# Mutating a minibinder against a Pseudoxanthomonas response regulator receiver

Target, a response regulator receiver from Pseudoxanthomonas: MSGEARTVRALVVEDEFLLLALLEELLPDLGVEVAVCARSLDGALAAARETARFDIALVDVNLGGEQSYDAVEALLQAGVPTLFITGYGSGSLPPRFASVPVLGKPFGRDDLARAIGTLTAGQAQA

Starting binder: MKVLSKEEKERIKRNQVFKFYLFMRRMERIRKSGGATPEVIEEYERMSAFFKERSKELEELMQ

Computed backbone of the complex, before any changes:
Amino acid sequence: MSGEARTVRALVVEDEFLLLALLEELLPDLGVEVAVCARSLDGALAAARETARFDIALVDVNLGGEQSYDAVEALLQAGVPTLFITGYGSGSLPPRFASVPVLGKPFGRDDLARAIGTLTAGQAQA
Amino acid sequence: MKVLSKEEKERIKRNQVFKFYLFMRRMERIRKSGGATPEVIEEYERMSAFFKERSKELEELMQ
């Protein structure tokens, strides 16, 4: 088949416009494309029903005062590798998410790269 | 209402994203150097609130 570079497609769930735009600037250098975005819990839940459109998910814990836990549960149940993005000084996640990797704000390019690497390392990606 | 061209709006967006990146990078470096004092945390919260407001304004501008 074609030898095209394999870009990992991401769902990004994030309500803050600047952070979403920053991720869109940083992720391509890491081999990741923002293929789907959602700005709310309801949008994230809808995206979790259409998992053919993406390979991984990056999900902010806080979506304008709502927590994203139900959407992440749905993504995990669908077998989607998922990364939480958390605020500075945030407490622990509920224990049911103990195995979900976490990227804490503030983060730089190296932290993002490391989190993406961890997220994709468990994949048999060809 | 829509006084700015699309190109001008894109330039404003790129500038704000770059400023936001620099803020995030600076705070990440401070955190990693063991500088997460109460004063640093307060600065991060203040600047985060500033960028949250800029994010709302920018989103409205781009719509």
């Amino acid at each position: 088949m074609s030898g095209e570079a394999r870009t990992v497609r991401a769902l990004v769930v994030e309500d803050e416009f600047l952070l979403l735009a920053l991720l869109e600037e940083l992720l391509p250098d890491l081999g990741v494309e923002v293929a789907v975005c959602a700005r709310s819990l309801d949008g994230a839940l809808a995206a979790a029903r259409e998992t053919a459109r993406f390979d991984i998910a990056l999900v902010d814990v806080n979506l304008g005062g709502e927590q994203s836990y139900d959407a992440v549960e749905a993504l995990l149940q669908a077998g989607v590798p998922t990364l939480f993005i958390t605020g500075y000084g945030s407490g622990s996640l509920p224990p049911r998410f103990a195995s979900v990797p976490v990227l804490g704000k503030p983060f730089g390019r190296d932290d993002l790269a490391r989190a993406i690497g961890t997220l994709t390392a468990g994949q048999a990606q060809a | 209402m829509k006084v700015l061209s699309k190109e001008e709006k894109e330039r404003i967006k790129r500038n704000q994203v770059f400023k936001f990146y620099l803020f995030m990078r600076r705070m990440e470096r401070i955190r990693k150097s063991g500088g997460a004092t109460p004063e640093v945390i307060e600065e991060y919260e203040r600047m985060s609130a500033f960028f949250k407001e800029r994010s709302k304004e920018l989103e409205e501008l781009m719509q």

All structures and binding outcomes here were predicted by computation, and none was measured.

## Design 1: R to F at position 54

Changing R to F at position 54 made the binder less sticky toward the target in the prediction. Both side chains only grazed target L18 from helix 2, so the contacts offered no clear explanation. The starting binder remained the current lead.

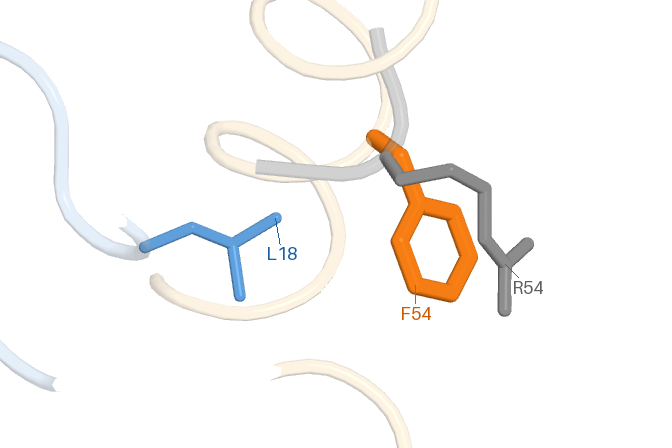
R to F at position 54 beside target L18, with the old side chain gray, the new one orange and the target blue. The close-ups each come from a single predicted structure, whose polar contacts are dashed; the text counts only contacts that most of the models share.

## Design 2: Y to L at position 44, E to Q at position 59

Predicted affinity after these two helix 2 mutations turned out far lower, and they were dropped. Binder Y44 had rested against target Y88 and P106, while binder E59 had touched target F17 and formed a salt bridge with R39. The variant could not be placed reliably. Losing either the ring or the charge may have been responsible.

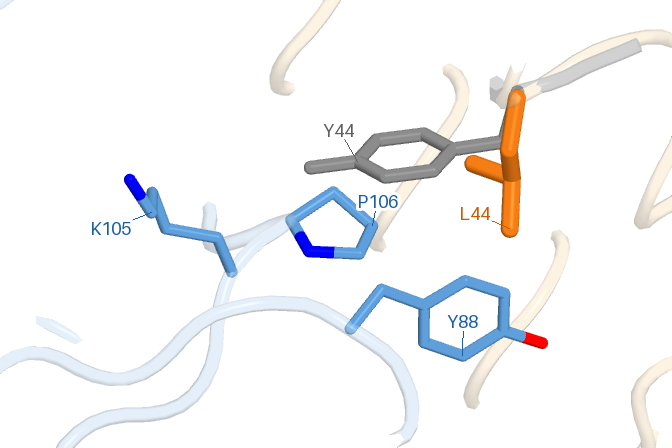
Y to L at position 44, overlaid on the earlier pose, with target Y88, K105 and P106.

## Design 3: M to W at position 24, F to Y at position 51

This variant's modelled interaction kept about the strength of the current lead, which stayed in place. On helix 1, W24 retained methionine's contacts with target K105, P106 and F107, reached L19 and L22, and hydrogen-bonded to the F107 backbone. Binder Y51 met target L18 as phenylalanine had. The added contacts brought no net benefit.

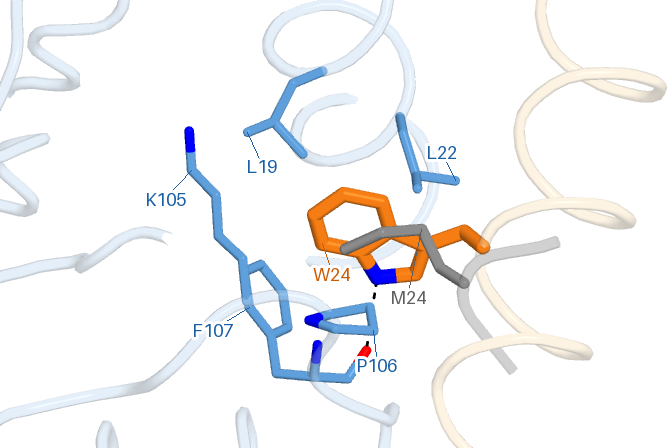
M to W at position 24 among target L19, L22, K105, P106 and F107.

## Design 4: F to D at position 20, K to R at position 52

Together these mutations were predicted to leave the binder far less sticky, and neither was kept. Binder F20 had nestled against target L18, L19 and L22, and binder K52 against target E16. No dependable binding arrangement emerged. Placing a carboxylate among leucines seemed a likelier cause than exchanging two positive residues.

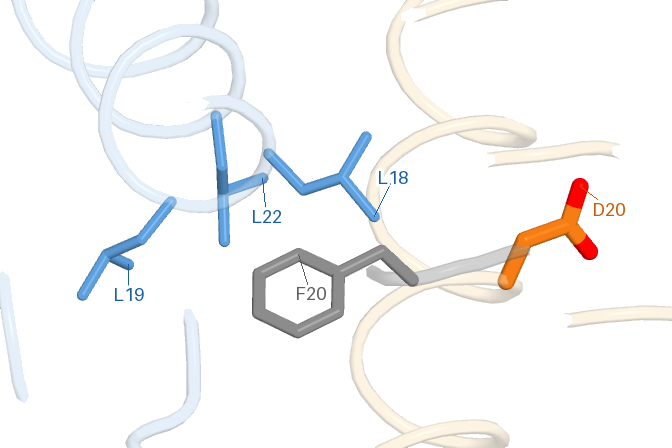
F to D at position 20 with target L18, L19 and L22.

## Design 5: Y to V at position 21, R to A at position 31

Computed affinity fell sharply after this helix 1 pair, so the current lead stood. Binder Y21 had covered target L22 and L26. Binder R31 had touched target Y88, hydrogen-bonded to the P106 backbone and formed a salt bridge with D111. The shorter side chains probably gave up much of this, though the variant's placement was too uncertain to tell.

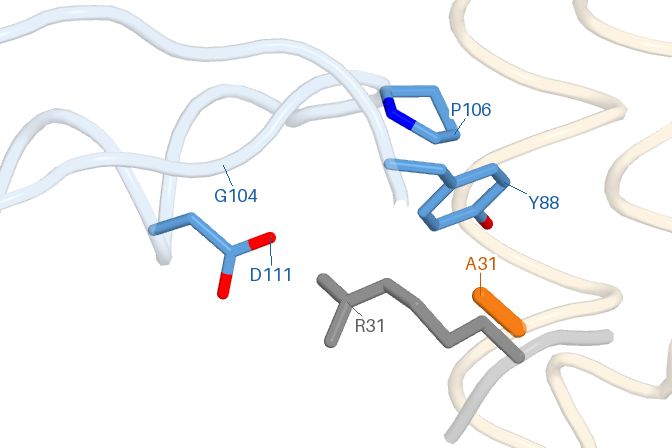
R to A at position 31 with target Y88, G104, P106 and D111.

## Design 6: E to S at position 28

With E to S at position 28, the predicted interaction gained greatly in strength over the current lead. On helix 1, E28 had lain along target loop residues P106, F107 and G108, bringing its negative charge near D111. Serine kept the F107 contact and hydrogen-bonded to D111, plausibly turning a repulsion into an attraction. This design became the current lead.

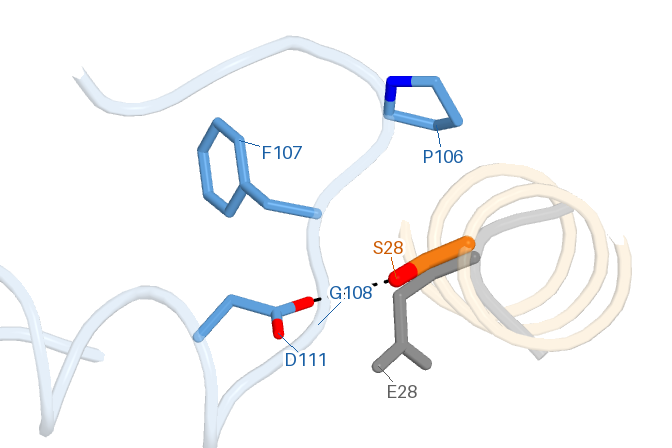
E to S at position 28 beside target P106, F107, G108 and D111.

## Design 7: Y to I at position 21, R to K at position 31

These mutations left the binder about as sticky in the prediction and were not adopted. In the current lead, binder Y21 contacted target L22, L26, G108 and R109, whereas isoleucine met L22, E25 and L26. Binder K31 stayed against target Y88 but lost arginine's hydrogen bond to the P106 backbone, suggesting that this bond was dispensable here.

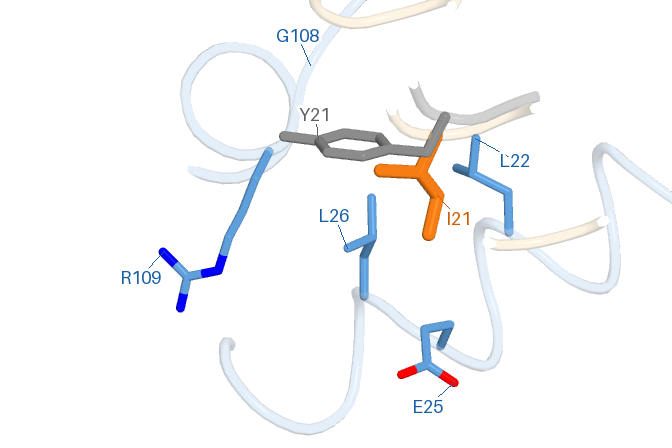
Y to I at position 21 with target L22, E25, L26, G108 and R109.

## Design 8: R to D at position 31

Predicted affinity following R to D at position 31 came out lower, and the mutation was discarded. Aspartate touched and hydrogen-bonded to target Y88 but made no bond to the P106 backbone. Since the lysine variant had also lacked that bond, the cost may have come from a shorter, negative side chain in the region of target D111.

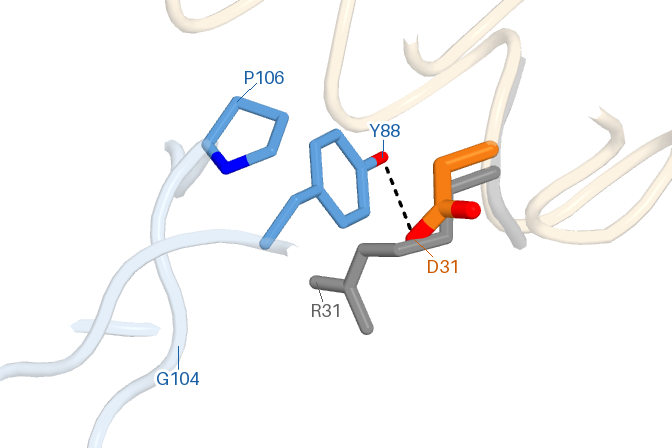
R to D at position 31 with target Y88, G104 and P106.

## Design 9: M to I at position 24, E to K at position 59

This variant's computed interaction lost much strength against the current lead, and it was set aside. Binder M24 had spanned target K105, P106 and F107, but branched isoleucine reached only P106. Binder K59 lost the contact with target F17 and replaced the salt bridge to R39 with a like-charge pairing. Either change could have hurt.

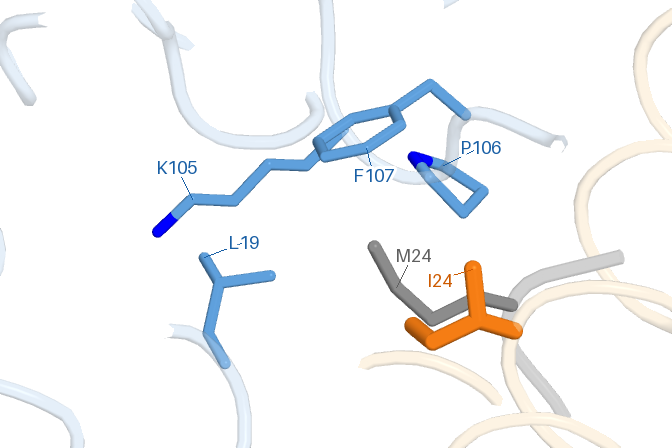
M to I at position 24 with target L19, K105, P106 and F107.

## Design 10: Q to D at position 16, M to F at position 27

These two helix 1 mutations rendered the binder stickier in the prediction. Position 16 only brushed target L18 before and after, and position 27 stayed against target P106. An aromatic face can sit well on proline, which might explain the gain, but neither mutation was tested alone. Both joined S28 in the current lead.

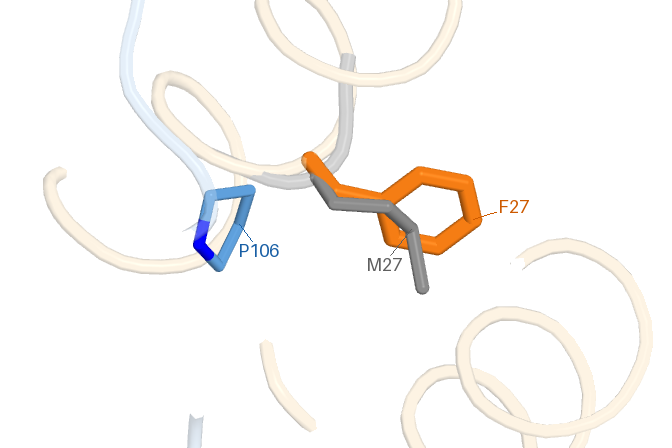
M to F at position 27 against target P106.

## Design 11: K to V at position 13, F to L at position 27

Modelled affinity after this pair was far lower, leaving the current lead unchanged. Binder V13 still met target F17, and binder L27 still met target P106. On helix 2, however, S55 lost its hydrogen bond to the target F17 backbone, and M62 lost touch with F17. A disturbed fit there, or the missing ring at position 27, may have mattered.

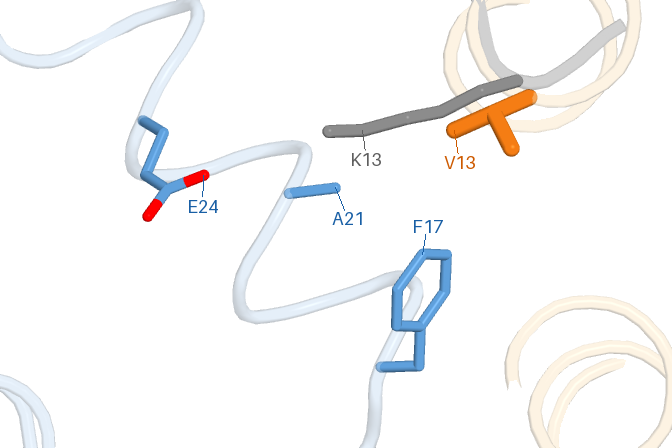
K to V at position 13 with target F17, A21 and E24.

## Design 12: K to H at position 32, R to L at position 54

The variant's predicted interaction was weaker than the current lead's, and it went no further. Binder K32 had formed a salt bridge with target D111, despite lying near positive R114. Histidine touched and hydrogen-bonded to D111 instead, while position 54 remained against target L18. The lost salt bridge was a possible cause, though replacing R54 had also been unfavorable in design 1.

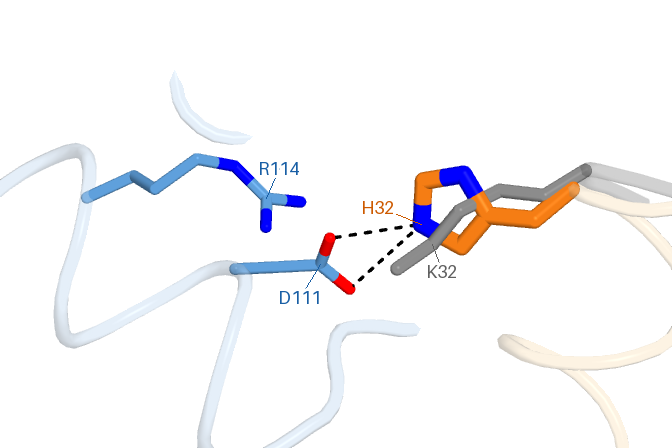
K to H at position 32 beside target D111 and R114.

## Design 13: V to I at position 17, F to Y at position 20

In the prediction, these mutations made the binder neither appreciably more nor less sticky, so the current lead was retained. Binder I17 kept valine's contacts with target A21 and L22 and added E25. Binder Y20 covered target L18, L19 and L22 just as phenylalanine had, suggesting that either ring suited this patch.

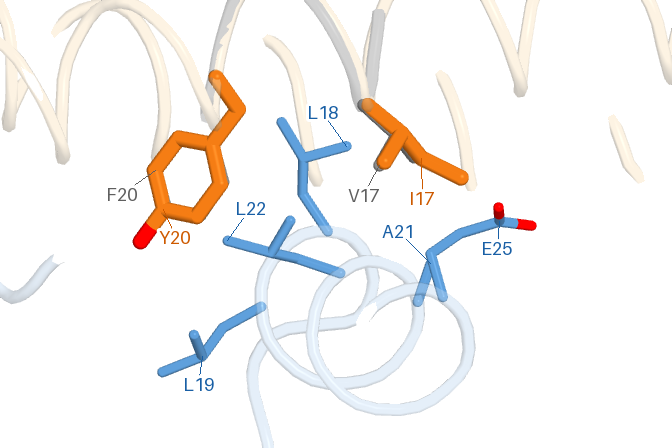
V to I at position 17 and F to Y at position 20 with target L18, L19, A21, L22 and E25.

## Design 14: F to S at position 20, L to M at position 58

Expected affinity dropped steeply with this pair, which was rejected. Binder S20 made no consistent contact where the ring had covered the target's leucines. On helix 2, M58 kept target F17 but lost L18. Together with design 4, this pointed to a need for hydrophobic bulk at position 20, although both designs carried a second mutation.

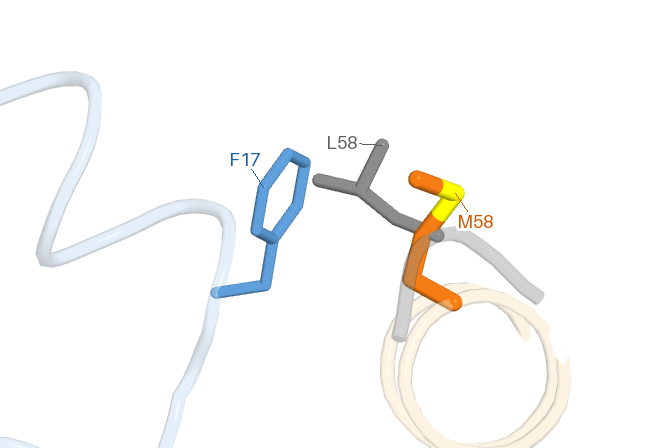
L to M at position 58 beside target F17, with the old binder overlaid on the new pose.

## Design 15: D to T at position 16

With D to T at position 16, the modelled interaction roughly matched the current lead, and D16 stayed. Threonine settled against target L18, which aspartate had only skimmed, but other contacts lapsed, including binder K13 with target F17. This tolerance hinted that F27 had contributed more than D16 in design 10.

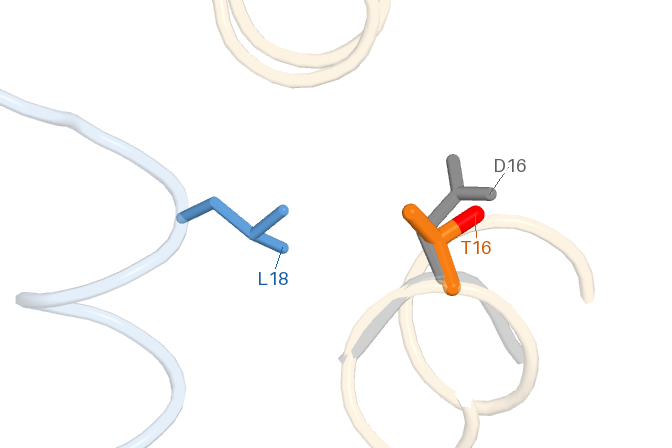
D to T at position 16 beside target L18.

## Design 16: S to H at position 28, L to Y at position 58

These mutations were predicted to render the binder far less sticky and were not carried forward. Binder H28 kept a hydrogen bond to target D111, added one to the G108 backbone and spread across P106, F107, G108 and D111. Binder Y58 retained target F17 and L18. Meanwhile, binder Y21 lost target L26 and binder M24 lost target K105, so the larger side chains may have displaced their neighbors.

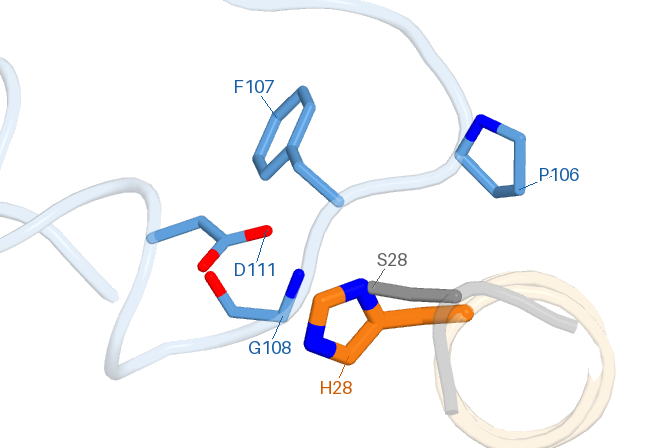
S to H at position 28 with target P106, F107, G108 and D111.

## The final design

Design 10 was the best overall, with predicted binding far stronger than at the start. It carried Q to D at position 16, M to F at position 27 and E to S at position 28.

Final binder: MKVLSKEEKERIKRNDVFKFYLFMRRFSRIRKSGGATPEVIEEYERMSAFFKERSKELEELMQ

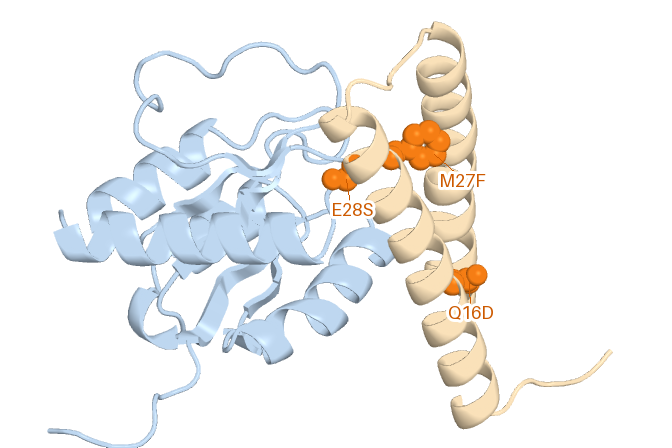
The final complex, with the target pale blue, the binder pale orange and the side chains that differ from the start as orange spheres.

## What this target wants from a binder

The predictions favored hydrophobic cover for the target helix bearing F17, L18, L19 and L22. Binder position 20 appeared to need a large nonpolar surface, since the Y variant held up while those with D or S fared far worse. Binder V17, Y21, F51, L58 and M62 extended that cover. At its edge, binder S55 hydrogen-bonded to the target backbone and binder E59 paired with target R39.

Around target Y88 and the loop from K105 to G108, the predictions favored M or W at binder position 24, F at 27 and Y at 44, though this evidence came from paired mutations. Position 31 accepted a long positive side chain, R or K, and binder K32 supplied a salt bridge to target D111. The clearest single gain came from small, neutral serine at position 28, hydrogen-bonding to that same aspartate.

The predictions argued against acidic residues at binder positions 28 and 31, and every design that replaced R54 or E59 fared worse. Added bulk deserved caution too, as the W24 and H28 variants made more contacts at those positions without improving predicted binding.